Editing a nanobody against an SCP domain-containing protein from Mucorineae

The target, an SCP domain-containing protein from Mucorineae (possibly just one domain of it): MLKSIVSTFAVLFWVATQAQPLDKRAIPSNSDIQTILNVHNTFRARHSSPPLVWNATLANFANQWTLRCQFAHSGGPYGENLALRTANWNATVSAWYNEVSLYDYNNPGFSSSTGHFTQVVWKDTTQVGCAVTSCPNLNGNFYACEYSPRGNVIWGGTDPNRFFRTNVLPPRT

The starting nanobody, numbered sequentially and not by an antibody scheme: QVQLQESGGGLVQAGGSLRLSCAASGSNFRFADMGWYRQAPGKQREFVAISGVVYTEYAGSVKGRFTISRDNAKNTVYLQMNSLEPEDTAVYYCNVNKGAVGYWGQGTQVTVSA

This is the structural model for those sequences.
């Protein structure tokens, strides 16, 4: 009875607690890290880009950002891919890469419809770190990956897309 | 507004077949991954099959028994489920990912009796 009364008030807590991210440690497990790296590096190999390695500082940044449950870019110093309500890490990285079907190698450059793909395969990027938070206000999981050196760099000179040409190569035949 | 509508679930005896459909509306999903996940009572949602832009993949437990297909003109993905077993009993969810945003249907119940 007393526990039921506390549970009744905790029902509001339960809803809020169940609505909270499952563990503010949105730090990926070792298995998740391997999935994130394997899927990225499979796609990168198709585009002649060297494999990424994990960077815990990038992952901690992603963790701090996803914990805010605000689906928006962080404005931080890294390259950044975000996803919302994808099922798991394999599906998340695959959804970013699938923008490859929209990318025109004869007209390279940044576009909001291809920017996730170009970051995934960005040749000069060497490190990645990622996190995910369950965000009740977003009705699902909020994924972020941070990349260093950042991709999607537009050169400030007369050939603004030169770095896209050198960093986003067509898939190997 | 994006909407996903699953259909085709129901009760079937072991060894039987069902075909699930998921019709997507409210956006163009031509370049999206479309797939199926399932959740049995007390278990985590698990991957079943995906029809991706450049690939098709199945969970090991359903490979050879289930076939995914899609009709891009109708924004619809299908799951043909053959040789059903009691452990296939679950709510089946359609998932579509576009622009790094996932969309999910409400689910359709599949129950396989021994």
């Amino acid at each position: 009875m007393l526990k039921s009364i506390v549970s009744t008030f905790a029902v509001l807590f339960w809803v809020a607690t169940q609505a909270q991210p499952l563990d503010k440690r949105a730090i990926p497990s070792n298995s998740d890290i391997q999935t994130i790296l394997n899927v990225h590096n499979t796609f990168r190999a198709r585009h002649s880009s060297p494999p990424l390695v994990w960077n815990a500082t990038l992952a901690n940044f992603a963790n701090q950002w996803t914990l805010r449950c605000q689906f928006a870019h962080s404005g931080g110093p890294y390259g950044e891919n975000l996803a919302l309500r994808t099922a798991n890490w394999n599906a998340t990285v695959s959804a970013w890469y699938n923008e490859v079907s929209l990318y025109d190698y004869n007209n390279p450059g940044f576009s909001s419809s291809t920017g996730h793909f170009t970051q995934v395969v960005w040749k000069d990027t060497t490190q990645v770190g990622c996190a995910v938070t369950s965000c009740p206000n977003l009705n699902g999981n909020f994924y972020a990956c941070e990349y260093s050196p950042r991709g999607n760099v537009i050169w400030g000179g007369t050939d603004p897309n030169r770095f896209f040409r050198t960093n986003v190569l067509p898939p190997r035949t | 507004q994006v909407q996903l509508q699953e259909s085709g679930g129901g009760l079937v005896q072991a060894g039987g077949s069902l075909r699930l459909s998921c019709a997507a509306s409210g956006s163009n999903f031509r370049f999206a991954d479309m797939g199926w996940y399932r959740q049995a009572p007390g278990k985590q949602r698990e991957f079943v099959a995906i029809s991706g832009v450049v690939y098709t993949e199945y969970a090991g437990s359903v490979k050879g028994r289930f076939t995914i297909s899609r009709d891009n003109a109708k924004n619809t993905v299908y799951l043909q489920m053959n040789s059903l077993e009691p452990e296939d009993t679950a709510v089946y969810y359609c998932n579509v990912n576009k622009g790094a945003v996932g969309y999910w249907g409400q689910g359709t119940q599949v129950t396989v009796s021994a």

All structures and outcomes here are computed predictions, with no laboratory measurements behind them.

1. G99V placed a branched side chain in the nanobody's CDR3, where glycine had only grazed the target's H116. Predicted binding was much weaker, and the starting sequence remained the working design. The candidate had no reliable pose. Glycine's slight contact does not explain such a drop, but the loop may need its small size or its unusual backbone freedom.

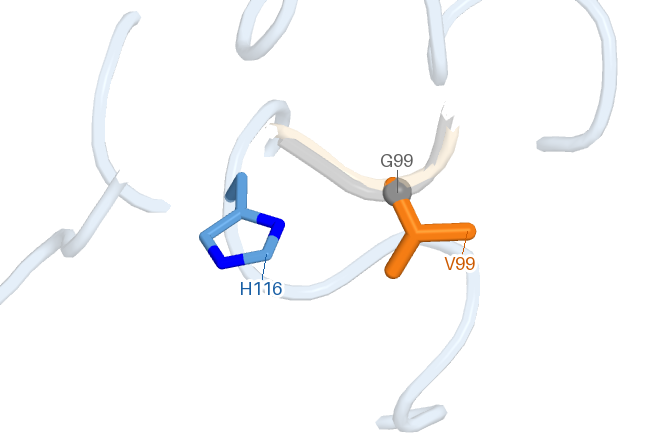
G99V near the target's H116, with the old side chain in gray, the new one in orange and target residues in blue. Each close-up shows one of several predicted models, with close polar atoms joined by dashes; the description keeps to bonds found in a majority of the models.

2. N97D changed a CDR3 asparagine that rested against T86 in a target loop. The edit was predicted to destabilize the complex severely and was dropped. No convincing binding arrangement emerged. Aspartate has nearly the same shape as asparagine, so the likely trouble was its negative charge or the loss of a hydrogen bond donor.

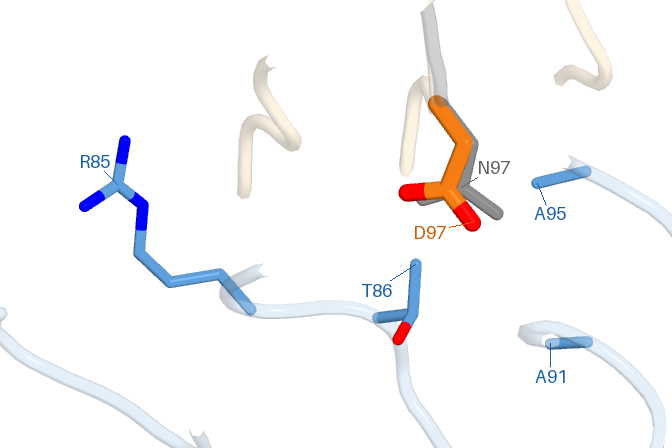
N97D overlaid on the earlier pose, with the target's R85, T86, A91 and A95.

3. E57N/V101T altered a CDR2 glutamate with no consistent target contact and a CDR3 valine that lay against the target's F71. Together they left predicted binding far weaker, and neither was kept. The nanobody could not be placed with confidence. Threonine swaps one of valine's methyl groups for a hydroxyl, plausibly a poorer partner for an aromatic ring, though E57N may also have contributed.

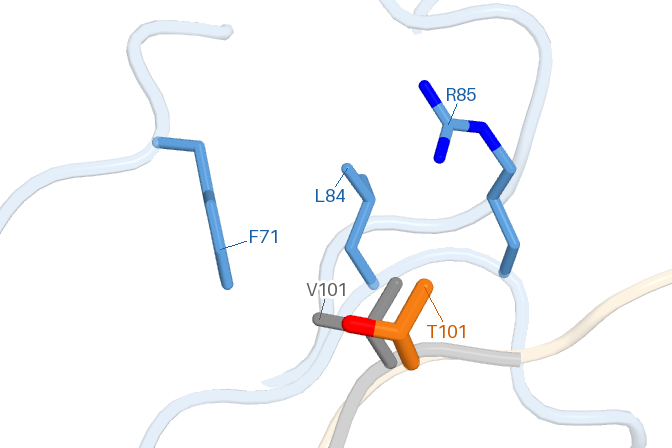
V101T with the target's F71, L84 and R85.

4. A100Y enlarged a CDR3 alanine that touched the target's A83 and made a backbone-to-backbone hydrogen bond with its L84, both in a strand. The complex was predicted to be much less stable, so alanine stayed. The pose became uncertain. A backbone bond holds the two chains close, probably leaving too little room for a tyrosine ring.

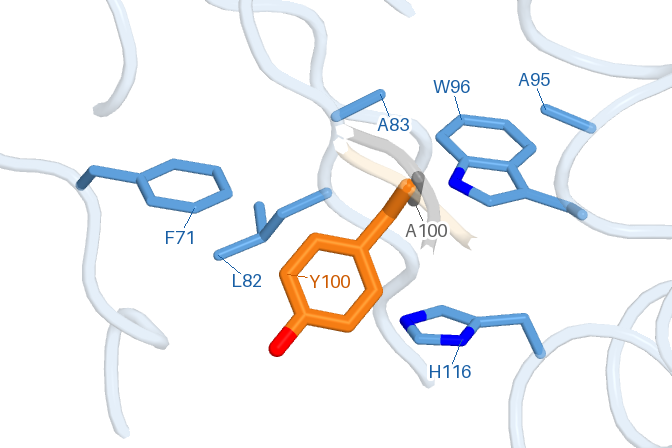
A100Y among the target's F71, L82, A83, A95, W96 and H116.

5. V54P/G102P introduced two prolines. In CDR2, V54 had brushed the target's R46, while in CDR3, G102 had used its backbone to hydrogen bond with the target's L84 backbone and with R85. Predicted binding weakened sharply, and the pair was discarded. There was no dependable pose to inspect. Proline lacks a backbone NH and restricts the chain's shape, which makes position 102 a natural suspect, but the two edits cannot be separated here.

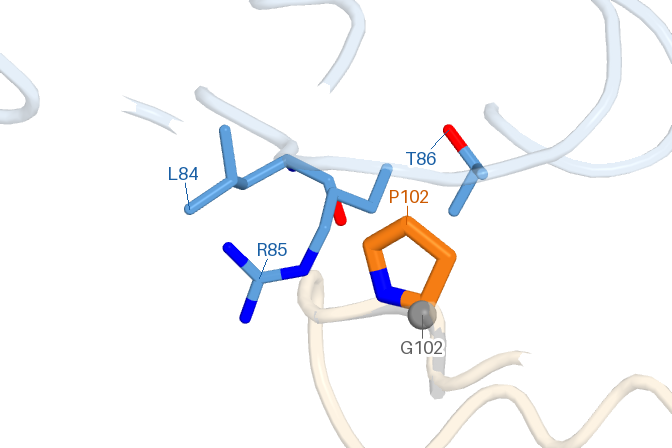
G102P superimposed on the earlier pose, beside the target's L84, R85 and T86.

6. F31N/Y55L replaced two aromatic residues. F31, in CDR1, had leaned on S101 and L102 of a target helix, and Y55, in CDR2, had made only glancing contact with S94 and N98 of the same helix. Predicted binding was stronger, and this candidate became the working design. N31 formed a hydrogen bond to the target's S101, while L55 had no lasting contact. A small amide may suit that serine better than a phenyl ring does, although removing the tyrosine could also account for the gain.

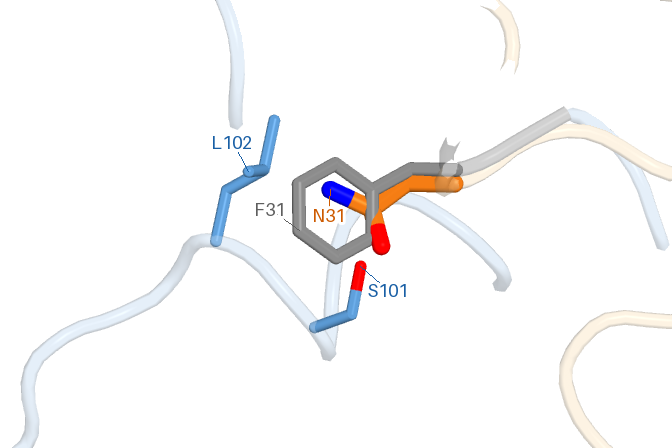
F31N next to the target's S101 and L102.

7. A100R/G102S changed both CDR3 residues whose backbones paired with the target's L84. A100 had also touched the target's A83, and G102 had bonded to its R85. The prediction was for a greatly destabilized complex, and both edits were set aside. No pose could be trusted. Either the long, charged arginine or the added serine side chain could have crowded the backbone pairing.

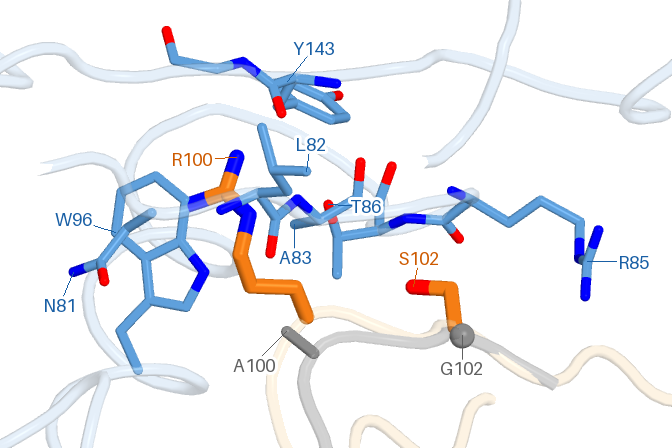
A100R/G102S laid over the earlier pose, with the target's N81, L82, A83, R85, T86, W96, Y143 and A144.

8. G102L, on its own, put a bulky hydrophobic side chain on the CDR3 glycine that hydrogen bonded to the target's L84 and R85. Predicted binding was far weaker, and glycine was retained. The candidate found no well-defined position on the target, so an edit at this site alone was enough to undo the modelled interface. Leucine can make the same backbone bonds in principle, which points to a lack of space or a backbone shape that favors glycine.

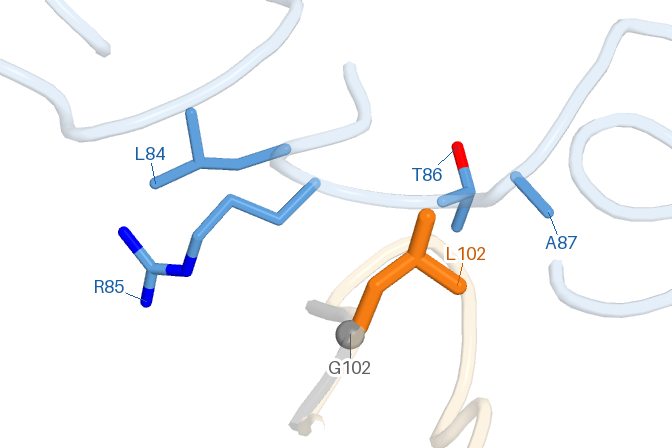
G102L mapped onto the earlier pose, near the target's L84, R85, T86 and A87.

9. D33A trimmed a CDR1 aspartate that hydrogen bonded to N98 on the target helix. Predicted binding was essentially unchanged, and the working design kept D33. The alanine only skimmed the target's N98, the pose shifted, and the nanobody's V53 and V54 lost their contacts with the target's N98 and Y97, respectively. The aspartate's hydrogen bond was apparently dispensable, perhaps because it did little more than repay the cost of drawing a charged group out of water.

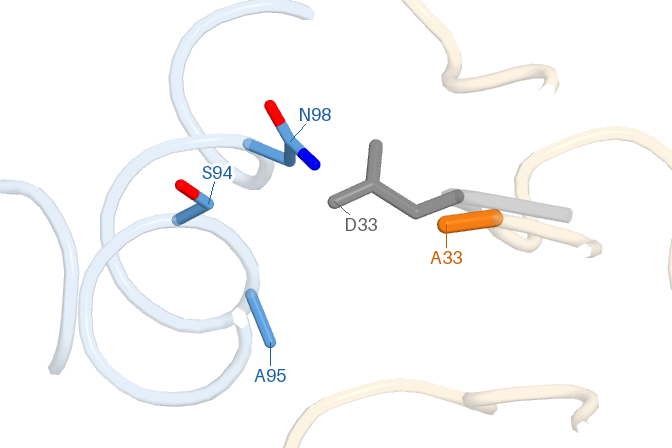
D33A facing the target's S94, A95 and N98.

10. G102A added a single methyl group to the CDR3 glycine whose backbone held the target's L84 and R85. This was predicted to destabilize the complex and was not carried forward. Both hydrogen bonds survived, the alanine pressed against the target's R85 and T86, and the nanobody's V101 gained a contact with the target's L84. In CDR2, however, V53 and V54 lost their contacts with the target's N98 and Y97. Even a methyl may nudge the nanobody out of its best fit, though D33A lost the same two contacts at no clear cost, so they are not a full explanation.

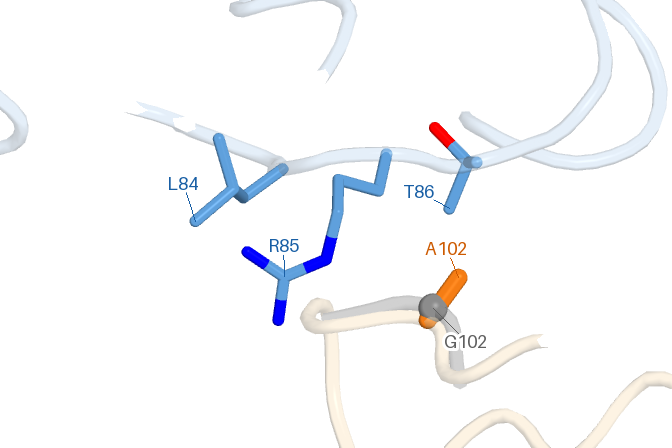
G102A alongside the target's L84, R85 and T86.

11. D33Y/V54F brought aromatic rings to two positions facing the target helix. D33 had been bonded to the target's N98, and V54 in the working design lay against the target's Y97. Predicted binding dropped steeply, and neither edit was adopted. The placement of the nanobody was unreliable. Since the aspartate had already proved expendable, excess bulk at one or both positions is a likelier cause than the missing hydrogen bond.

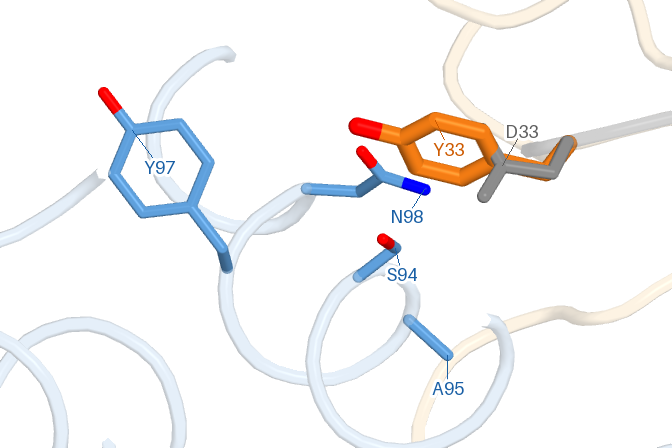
D33Y overlaid on the earlier pose, with the target's S94, A95, Y97 and N98.

12. N97L/G102D edited two CDR3 residues, the asparagine that touched the target's T86 and the glycine bonded to its L84 and R85. The pair was predicted to destabilize the complex heavily, leaving the working design as it was. No credible pose resulted. An aspartate near the target's R85 might look like a chance for a salt bridge, but position 102 had already done poorly with even a methyl. The effect of N97L itself remains unknown.

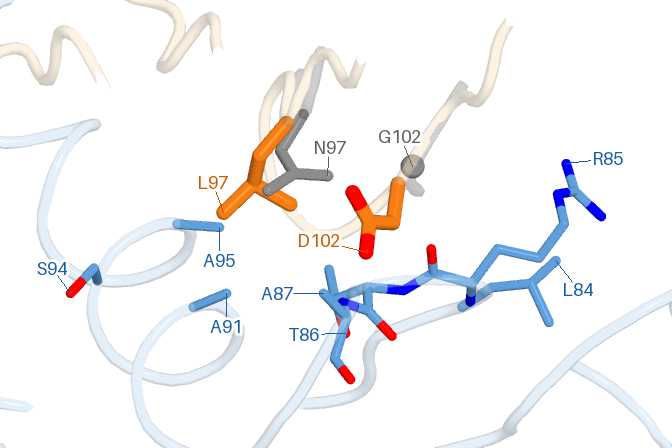
N97L/G102D superimposed on the earlier pose, with the target's L84, R85, T86, A87, A91, S94 and A95.

13. V54D/G102S put an acid in place of the CDR2 valine resting on the target's Y97, and a serine in place of the CDR3 glycine bonded to its L84 and R85. Much weaker binding was predicted, and the candidate was dropped. It lacked a settled pose. Aspartate is a poor substitute for valine against an aromatic ring, and serine adds a side chain where glycine seems to be preferred, so either could be responsible.

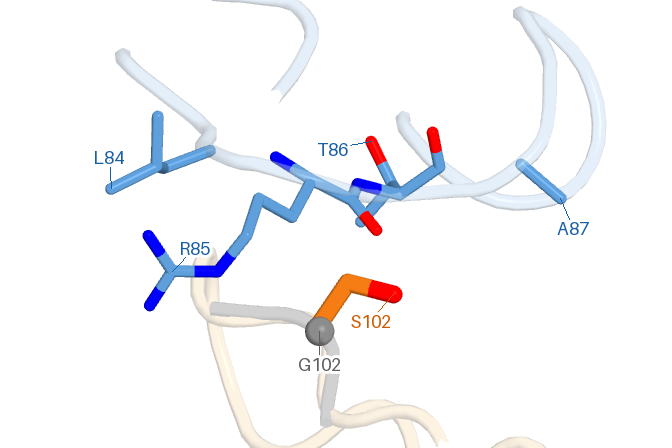
G102S laid over the earlier pose, beside the target's L84, R85, T86 and A87.

14. A32V/L55K changed one residue in CDR1 and one in CDR2, neither of which touched the target consistently. The edits were predicted to stabilize the complex, and both joined the working design. Neither new side chain made a persistent contact, but the neighboring N31 now nestled against the target's S101. The contacts say little about why this helped. Valine may have adjusted the shape of CDR1, or lysine may have suited an exposed position better than leucine.

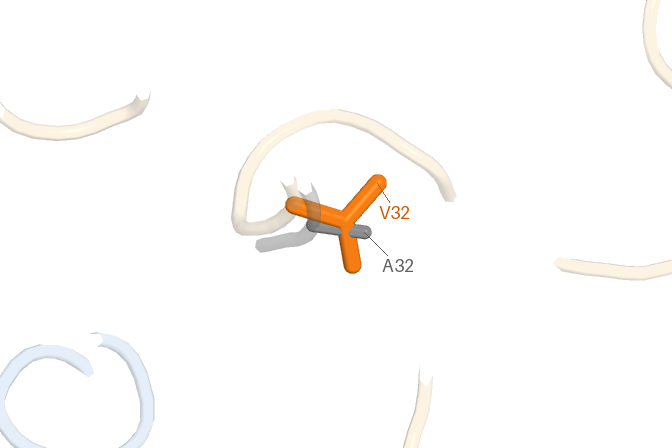
A32V, with no target residue close enough to be drawn.

15. D33L exchanged the CDR1 aspartate, still hydrogen bonded to the target's N98, for a nonpolar residue of similar size. Predicted binding grew stronger, making this the new working design. Leucine settled against A91, S94 and A95 on the target helix, and the pose shifted. In CDR2, I50 met the target's A91, the V53 backbone hydrogen bonded to its N98, and K55 reached its F43, while CDR3's N97 lost touch with the target's T86. These small helix residues probably offer a shallow, largely nonpolar surface that leucine can cover and alanine was too short to exploit.

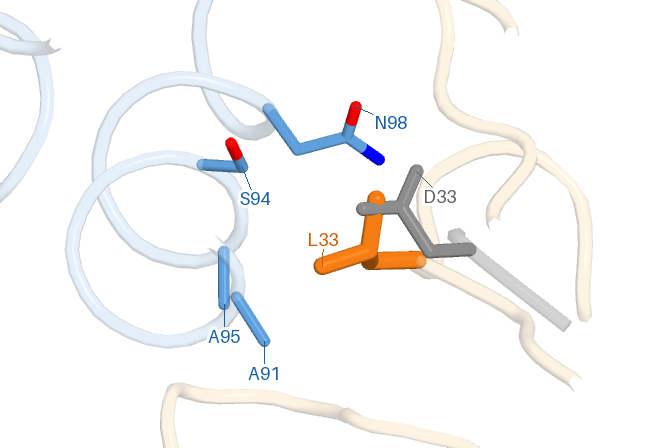
D33L with the target's A91, S94, A95 and N98.

16. L33T put a shorter, polar side chain in place of the CDR1 leucine covering the target's A91, S94 and A95. Predicted binding became far weaker, so leucine stayed. Threonine hydrogen bonded to the target's N98, as aspartate once had. Meanwhile, the nanobody's I50 lost the target's A91, V53 lost its backbone bond to N98, and V54 lost contact with R46. The side-chain hydrogen bond seems to have been a poor trade for leucine's packing and the CDR2 contacts that came with it.

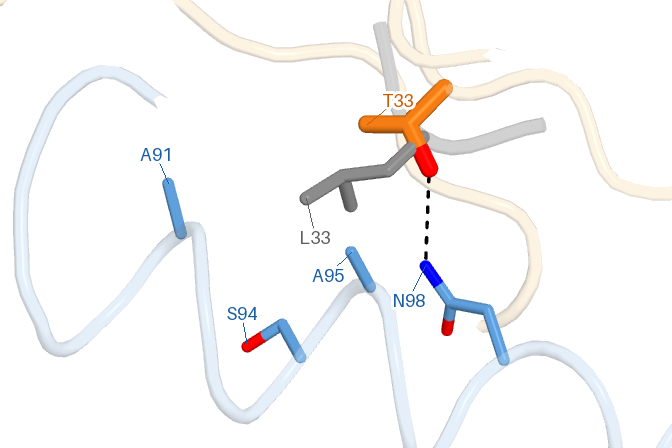
L33T with the target's A91, S94, A95 and N98.

The best design overall was candidate 15, which differed from the start by F31N/A32V/D33L/Y55K. Its predicted binding was far stronger than that of the starting nanobody, and its interface was modelled with confidence.

Its sequence: QVQLQESGGGLVQAGGSLRLSCAASGSNFRNVLMGWYRQAPGKQREFVAISGVVKTEYAGSVKGRFTISRDNAKNTVYLQMNSLEPEDTAVYYCNVNKGAVGYWGQGTQVTVSA

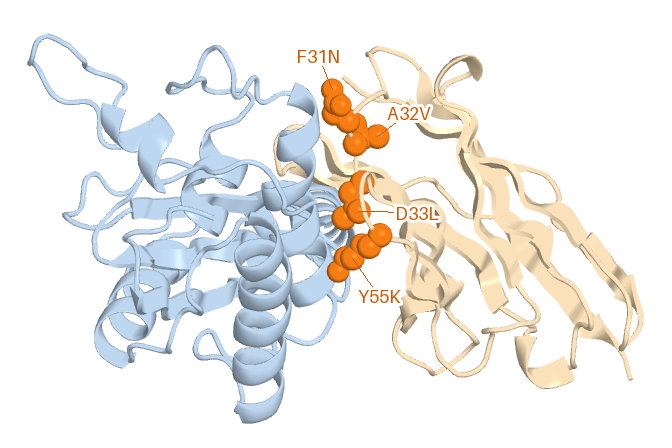
The whole final complex, with the target in pale blue, the nanobody in pale orange and the side chains that differ from the start as orange spheres.

The predictions favor a binder that holds this target in two places. The first is the strand and loop from the target's A83 to A87. There the nanobody's A100 and G102 paired with the backbone of the target's L84, V101 lay against its F71, and the framework residues Y37 and W104 covered its A87, with W104 also bonding to the R85 backbone. This region appears to want glycine at binder positions 99 and 102, a small residue at 100, the neutral asparagine at 97 and probably a nonpolar residue at 101. Every candidate that edited CDR3 had weaker predicted binding, so added bulk or charge there is best avoided.

The second is the target helix from N90 to L102, with nearby F43 and R46, and the predicted gains came from CDR1 and CDR2 on this side. The clearest preference is for a medium-sized hydrophobic residue at binder position 33, covering the target's A91, S94 and A95, over a polar one that bonds to its N98. Around it, the nanobody's I50, V53 and V54 supplied compact nonpolar packing, N31 hydrogen bonded to the target's S101 and, through its backbone, to N98, and K55 and E57 both bonded to the target's N90. N31, V32 and K55 are worth keeping, though each arrived as part of a pair. Proline, aspartate or phenylalanine at binder position 54 and tyrosine at 33 deserve caution, since they appeared only in double edits with much weaker predicted binding.